The target is a transposase IS200-like domain-containing protein from Streptomyces.

Target sequence: MHVHLVFVTKYRRGVFNDEMLTRCEEITRKVCEDFEAELKEFNGERDHVHLLVHYPPKVAVSKLVNSLKGVSARRIRQEFTGRTNRAITHGHL

Starting nanobody, numbered sequentially along its chain: DVQLVESGGGLVHPGGSLRLSCAASGRTDDVRSMGWFRQAPGKDREFVAAIGWSGDRTYYADSVQGRFTISRDNDKNSVYLQMNSLKPEDTAVYYCAASELKKADSDRSWYDYWGRGTQVTVSS

In silico complex, binder last:
Amino acid sequence: MHVHLVFVTKYRRGVFNDEMLTRCEEITRKVCEDFEAELKEFNGERDHVHLLVHYPPKVAVSKLVNSLKGVSARRIRQEFTGRTNRAITHGHL
Amino acid sequence: DVQLVESGGGLVHPGGSLRLSCAASGRTDDVRSMGWFRQAPGKDREFVAAIGWSGDRTYYADSVQGRFTISRDNDKNSVYLQMNSLKPEDTAVYYCAASELKKADSDRSWYDYWGRGTQVTVSS
Repeated sequence: MHVHLVFVTKYRRGVFNDEMLTRCEEITRKVCEDFEAELKEFNGERDHVHLLVHYPPKVAVSKLVNSLKGVSARRIRQEFTGRTNRAITHGHL
Repeated sequence: DVQLVESGGGLVHPGGSLRLSCAASGRTDDVRSMGWFRQAPGKDREFVAAIGWSGDRTYYADSVQGRFTISRDNDKNSVYLQMNSLKPEDTAVYYCAASELKKADSDRSWYDYWGRGTQVTVSS
């Protein structure tokens, strides 16, 4: 089964540089694998990301979506705190 | 939040054994895979062992394979490291780590929660 996901940030200036987008894709792929799902497409912009995910019927889509958003936001903040303190001042990513 | 508390460290002679324990408390629903890392003075924290949420899959650093055994008790939200045939090179602070992800990994970057560590010293 396939789902298209768009995660939009509240920040009006760019939140992700190329390094952060690359890491976001890695994190997203890892979360998908943990659910036995597959990240088919990842397209990143400064203020949003588009995902195409293939997932098995046994997966609760709401849990997959919540994990993708929550794990990605938390890890990006943790890994880039010393580098991008300005990017985390708004408390959403 | 999640708190991880290690115990069981100490001083032991070469060839001896120790058993480390780590208990998770707080939001334990977020604690799935768990592992052990260690850091010797002047060195980077390195992977020791990890265990997945189901307990069926375990991973070991090459330097400890066959000597250390990781196990877990999900009812107690705890992970254990049985360390046998200890060597002076095993001297380090041992850190418990936990992840929201079910699959264990040797890369420290996938672990969300960390304990304060317990000292293990192997010395004559």

All structures here are computed rather than measured, so every effect on binding is a prediction.

When D30→T is put into the binder, predicted affinity holds, and the starting design remains the incumbent. Neither side chain at this CDR1 position keeps a steady contact with the target, which may be why the charge is dispensable.

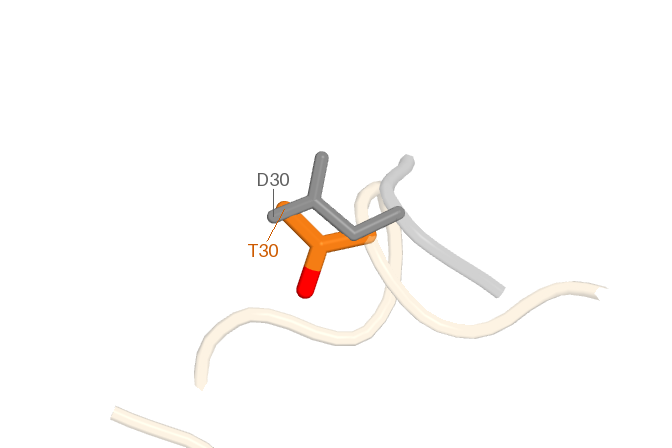
D30→T, with no target residue near enough to draw; close-ups show the old side chain in gray, the new in orange and target residues in blue. In every panel, a dashed line is a polar contact in that particular model; the text counts only contacts that most of the models share.

Incorporating D105→R and W110→Y in CDR3 is predicted to reduce affinity. In the incumbent, D105 forms a salt bridge with target K30, while W110 lies against target R23, I27, K30 and R75 and hydrogen-bonds to R75 through its backbone. The variant cannot be placed reliably, but both a charge reversal beside lysine and a smaller aromatic ring are plausible costs.

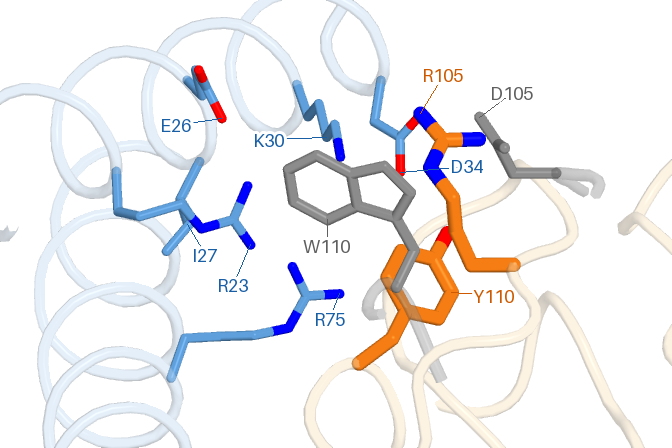
W110→Y and D105→R, with target R23, I27, K30 and R75.

For R108→S, the forecast is no change in affinity, and the substitution is not kept. Although it lies in CDR3, this position has no lasting contact with the target as either arginine or serine.

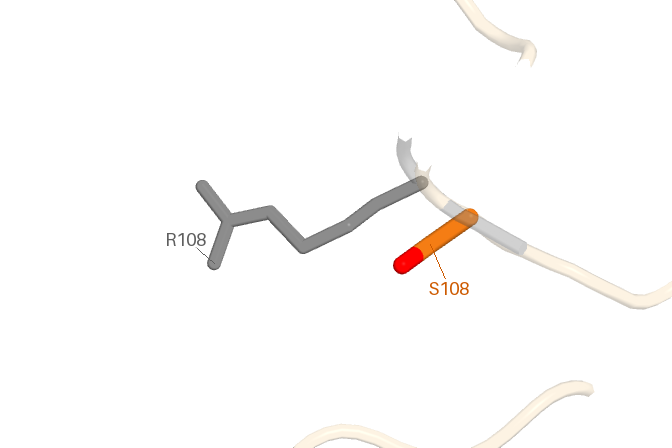
R108→S, with no target residue near enough to draw.

Predicted affinity for the D105→Y, S109→F variant goes down, and its binding mode is uncertain. Tyrosine cannot reproduce the salt bridge to target K30. Binder S109 hydrogen-bonds to target R23 and, through its backbone, to R75; phenylalanine offers bulk without a polar group to serve R23.

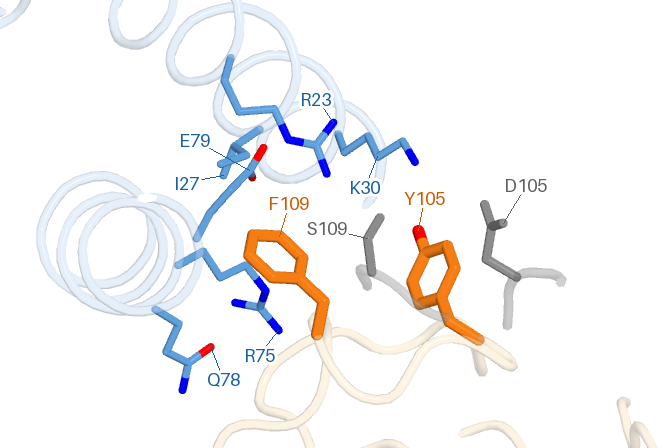
S109→F and D105→Y, with target R23, K30, R75 and neighbors.

With K102→R, S109→A and Y111→R in CDR3, modeled affinity falls. Binder K102 rests against target D34 and bonds to it through the backbone, whereas Y111 only grazes target R75. No dependable complex emerges. Alanine removes the hydroxyl at 109, and arginine at 111 adds positive charge near a basic surface, so either might contribute.

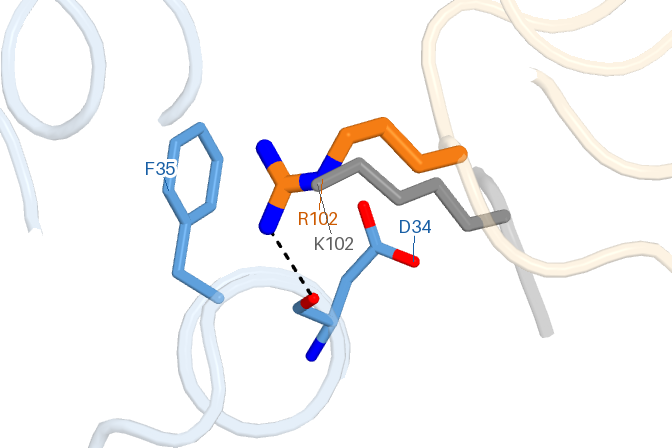
K102→R, with target D34 and F35.

Incorporating D105→G and S109→M is expected to weaken binding. The variant has no trustworthy placement, but neither glycine nor methionine is suited to replace the polar links to target K30 and R23. Glycine may also loosen the loop.

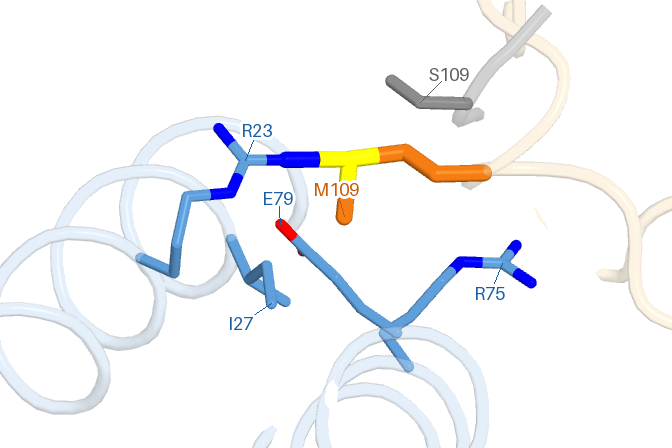
S109→M, with target R23, I27, R75 and E79.

For S99→N, L101→F and S109→Y in CDR3, the prediction is a loss of affinity, with the orientation unresolved. Binder S99 only brushes target R75, but L101 nestles against target K30, V31 and D34. All three replacements are larger and could crowd the interface, although their effects cannot be separated.

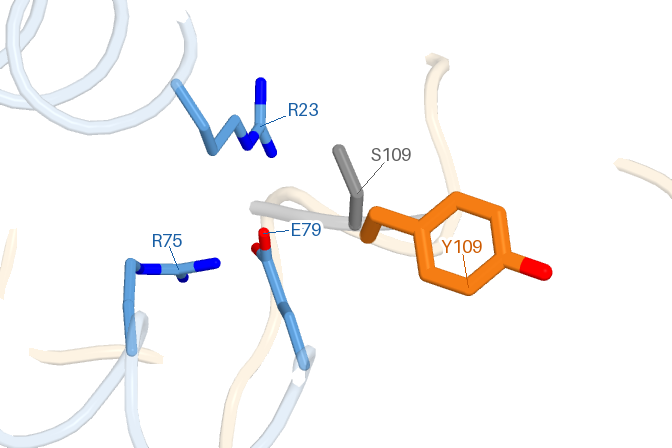
S109→Y laid onto the incumbent's pose, with target R23, R75 and E79.

Predicted affinity for the S99→T, L101→R, S109→H variant drops sharply. Arginine puts a charge where leucine covers target V31 and the hydrocarbon stem of K30, and the other substitutions reshape side chains near target R75 and R23. Without a credible complex, poor accommodation of that charge is only one possible explanation.

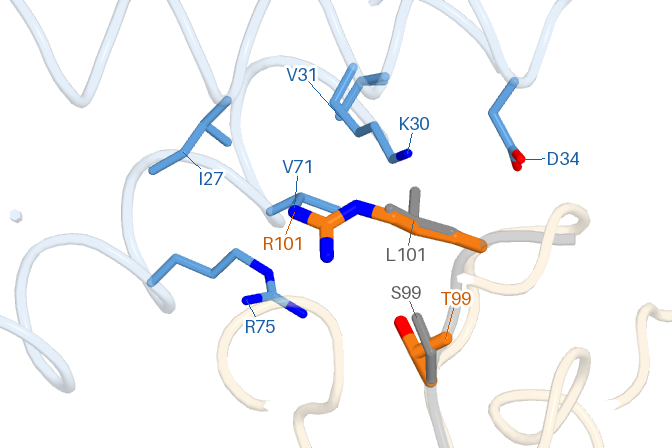
L101→R and S99→T laid onto the incumbent's pose, with target K30, V31, D34 and R75.

When L101→V, D105→K and Y111→F enter the binder, computed affinity falls steeply, and no convincing arrangement is found. Valine may be too short to reach the surface leucine covers, while lysine at 105 would repel target K30. The hydroxyl removed at 111 has no evident bonding partner on the target.

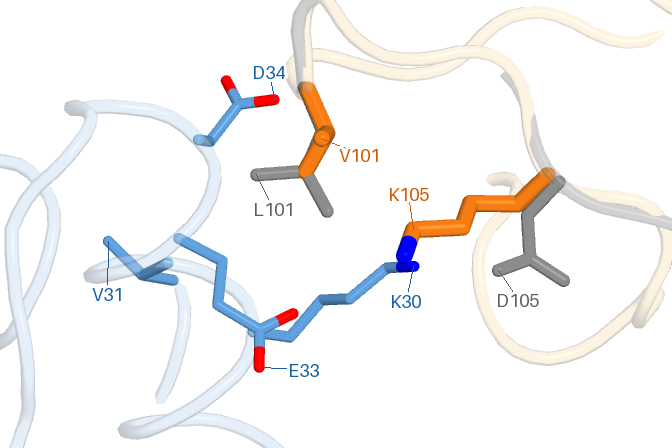
L101→V and D105→K laid onto the incumbent's pose, with target K30, V31, E33 and D34.

Incorporating S109→Q is predicted to boost affinity, and this variant becomes the incumbent. Glutamine keeps both the hydrogen bond to target R23 and the backbone bond to R75, while binder W110 loses its packing against R23. The contacts do not explain the gain, though a longer, neutral amide may meet the arginine more comfortably.

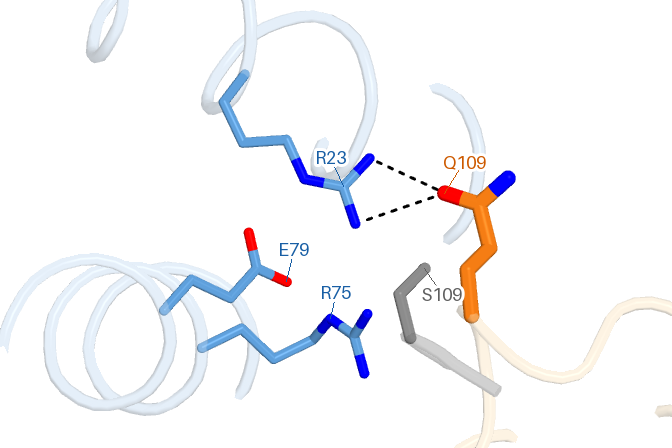
S109→Q, with target R23, R75 and E79.

For E100→D and Q109→R, the models predict lower affinity, with no settled binding mode. Binder E100 forms a salt bridge with target R74, and aspartate retains the charge on a shorter arm. Arginine at 109 would face target R23 with like charge. Repulsion is a reasonable suspicion, but the pair does not isolate it.

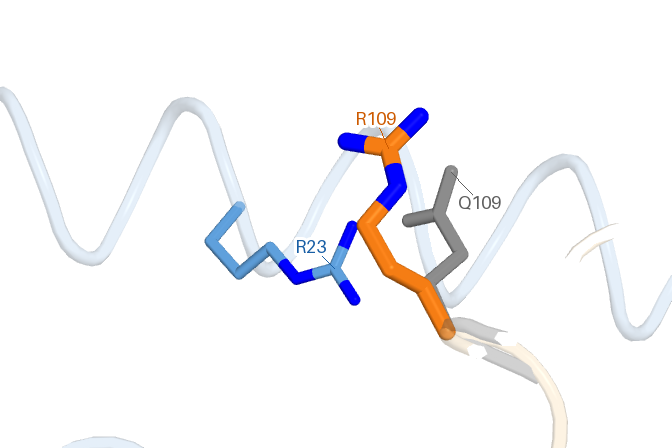
Q109→R laid onto the incumbent's pose, with target R23.

Predicted affinity for the E100→Y, L101→R, D105→Y variant goes down substantially. Its geometry is uncertain, but it removes the acids that pair with target R74 and K30 and replaces the leucine beside K30 and D34 with a cation. The loop thus probably becomes a poorer electrostatic match.

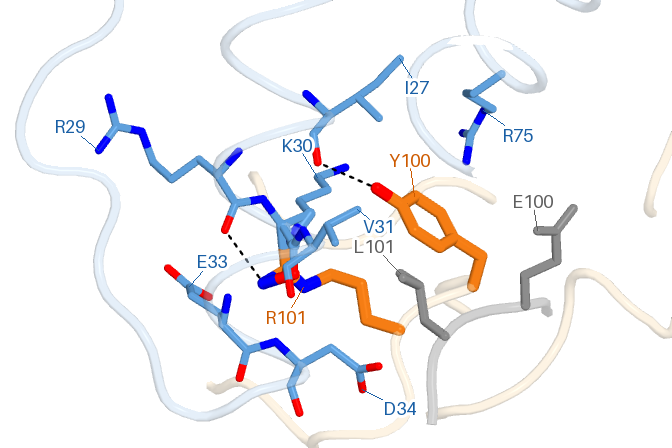
L101→R and E100→Y, with target K30, V31, D34, R75 and neighbors.

When D30→T and D112→N are put into the binder, predicted affinity rises, and both pass into the new incumbent. Position 30 still makes no steady contact. In CDR3, residue 112 trades salt bridges with target R74 and R75 for hydrogen bonds to Q78, one through its backbone. Binder E100 also gains packing on target V71, and W110 regains it on R23. The earlier neutrality of D30→T hints that the amide at 112 matters, although it is never tested alone.

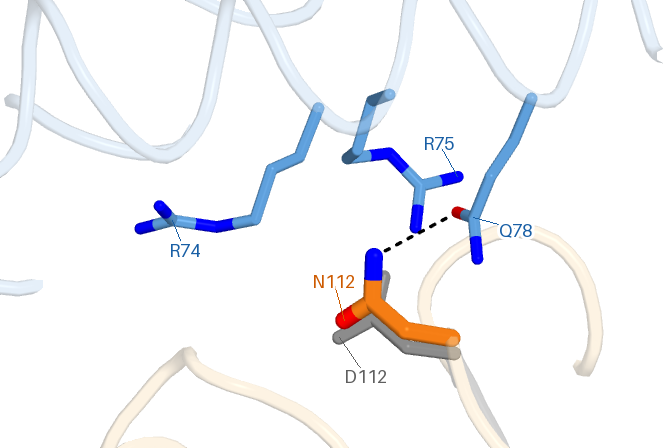
D112→N, with target R74, R75 and Q78.

Incorporating R57→N in CDR2 and R108→S in CDR3 is not expected to alter affinity, and the incumbent stands. Neither position engages the target consistently before or after, so shedding these positive charges appears to achieve little.

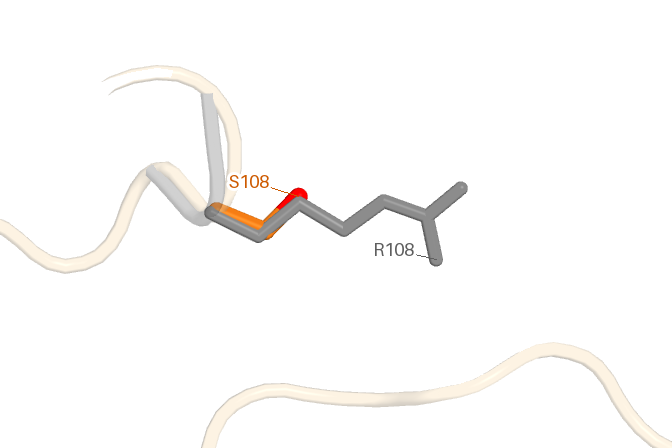
R108→S, with no target residue near enough to draw.

For K102→R and K103→Y in CDR3, the models indicate an affinity loss. R102 keeps its predecessor's contacts and adds a salt bridge and a hydrogen bond to target D34, plus packing on F35; binder R57 also pairs with target E36. However, Y103 retains only its backbone bond to D34, giving up lysine's packing there and its bond to the backbone of target E33. Binder E100 and W110 also slip from target V71 and R23, respectively. New salt bridges apparently do not compensate for these losses.

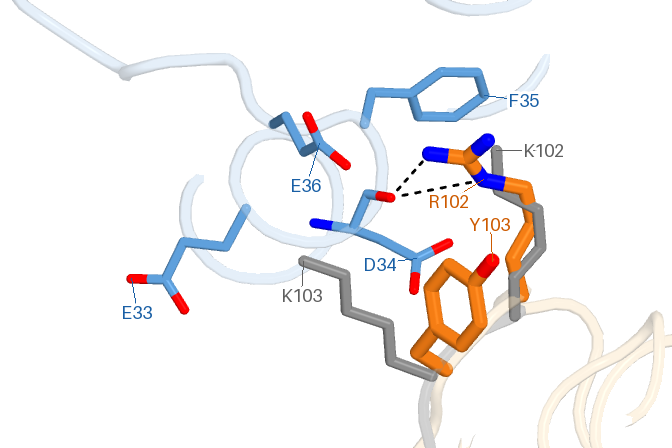
K102→R and K103→Y, with target E33, D34, F35 and E36.

Predicted affinity for the R32→Y, E100→D, R108→S variant goes up markedly, and it becomes the incumbent. Positions 32, in CDR1, and 108 have no steady contacts before or after. D100 still packs on target V71 and now forms salt bridges with both R74 and R75, though it loses glutamate's packing on R74. Elsewhere in the binder, T30 settles against target R74, S99 hydrogen-bonds to R75 and L101 packs on R75, while Q109 loses its backbone bond to that arginine.

The shorter acid may draw the loop closer, but an indirect effect of Y32 cannot be excluded. E100→D also appeared in a variant predicted to be weaker, so any benefit depends on the accompanying residues.

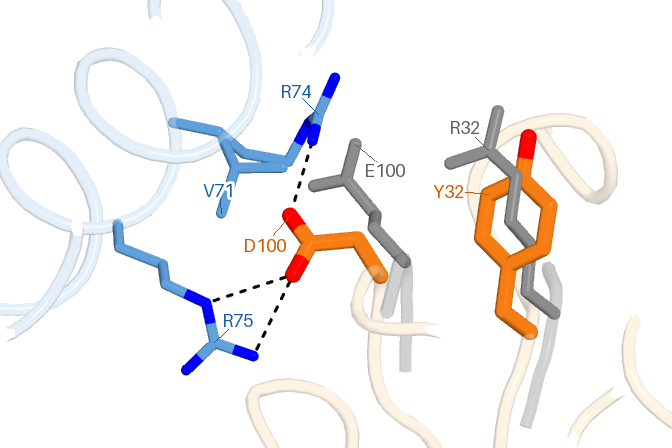
E100→D and R32→Y, with target V71, R74 and R75.

With L101→D, K102→N and W110→Q in the binder, modeled affinity falls heavily, and no reliable complex is obtained. L101 and W110 supply much of the incumbent's nonpolar contact, the tryptophan spanning target R23, E26, I27 and K30. Smaller polar residues would probably leave this surface uncovered, and D101 and N102 would replace a leucine and a lysine beside acidic target D34.

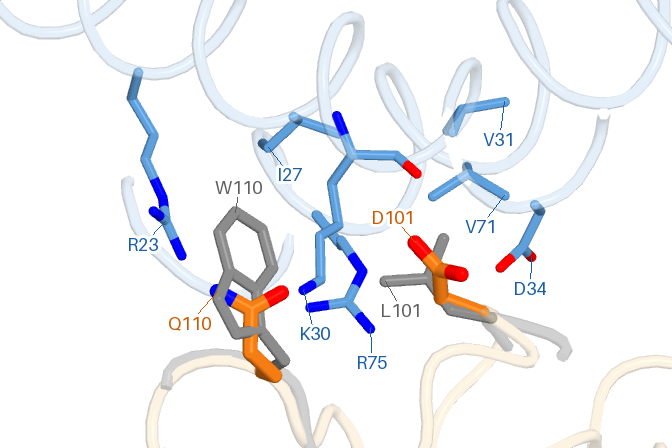
L101→D and W110→Q laid onto the incumbent's pose, with target I27, K30, V31, D34 and neighbors.

Incorporating S99→Q, L101→I and W110→I is predicted to reduce affinity greatly, leaving the binding mode undefined. Isoleucine preserves hydrophobicity, but it branches earlier than leucine and lacks tryptophan's broad face, which suggests that shape matters too. Glutamine may also be too long to reproduce the bond from S99 to target R75.

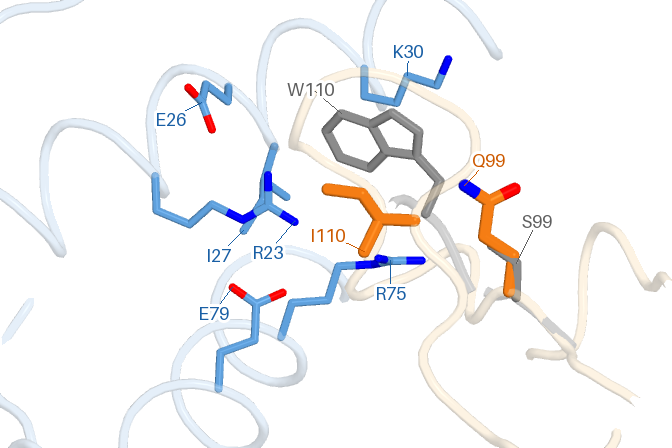
W110→I and S99→Q laid onto the incumbent's pose, with target R23, E26, I27, K30 and R75.

For T30→V, K103→Y and Y113→F, the forecast is a large affinity loss. Binder T30 packs on target R74, K103 engages target E33 and D34, and Y113 in CDR3 only skims target R74 and Q78. The variant cannot be positioned with confidence. K103→Y now features in two unfavorable predictions, though the hydroxyls removed at 30 and 113 could also matter.

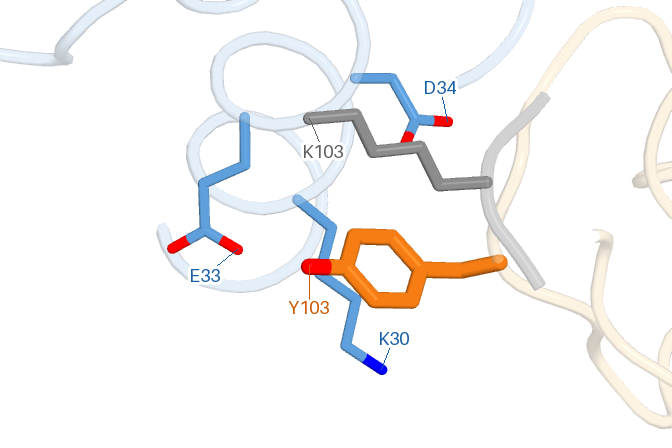
K103→Y, with target K30, E33 and D34.

The best design overall carries D30→T, R32→Y, E100→D, R108→S, S109→Q and D112→N. It is predicted to bind far better than the starting nanobody, with moderate confidence in the modeled interface.

Final sequence: DVQLVESGGGLVHPGGSLRLSCAASGRTDTVYSMGWFRQAPGKDREFVAAIGWSGDRTYYADSVQGRFTISRDNDKNSVYLQMNSLKPEDTAVYYCAASDLKKADSDSQWYNYWGRGTQVTVSS

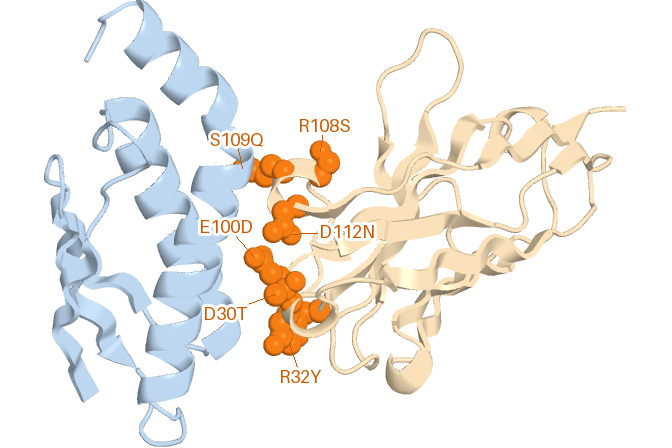
The whole final complex, with the target in pale blue, the binder in pale orange and side chains that differ from the start as orange spheres.

The predictions favor a binder whose CDR3 covers the target's helical surface with well-fitted nonpolar side chains: leucine at 101 against target K30, V31, D34 and R75, and tryptophan at 110 across R23, E26, I27 and K30. Around them, they favor aspartate at 100 for target R74 and R75, aspartate at 105 for K30, and lysines at 102 and 103 beside E33 and D34. Neutral polar residues complete the interface, with Q109 bonding to target R23, S99 to R75, N112 to R75 and Q78, and T30 resting on R74.

The predictions disfavor variants that reshape 101 or 110, remove the acid at 105, put tyrosine at 103, or place nonpolar, aromatic or positive side chains at 109. These lessons come from combined substitutions, so each is tentative. Positions 57 and 108 appear tolerant, while binder R27 remains close to the like charge of target R74, a possible liability that no variant tests.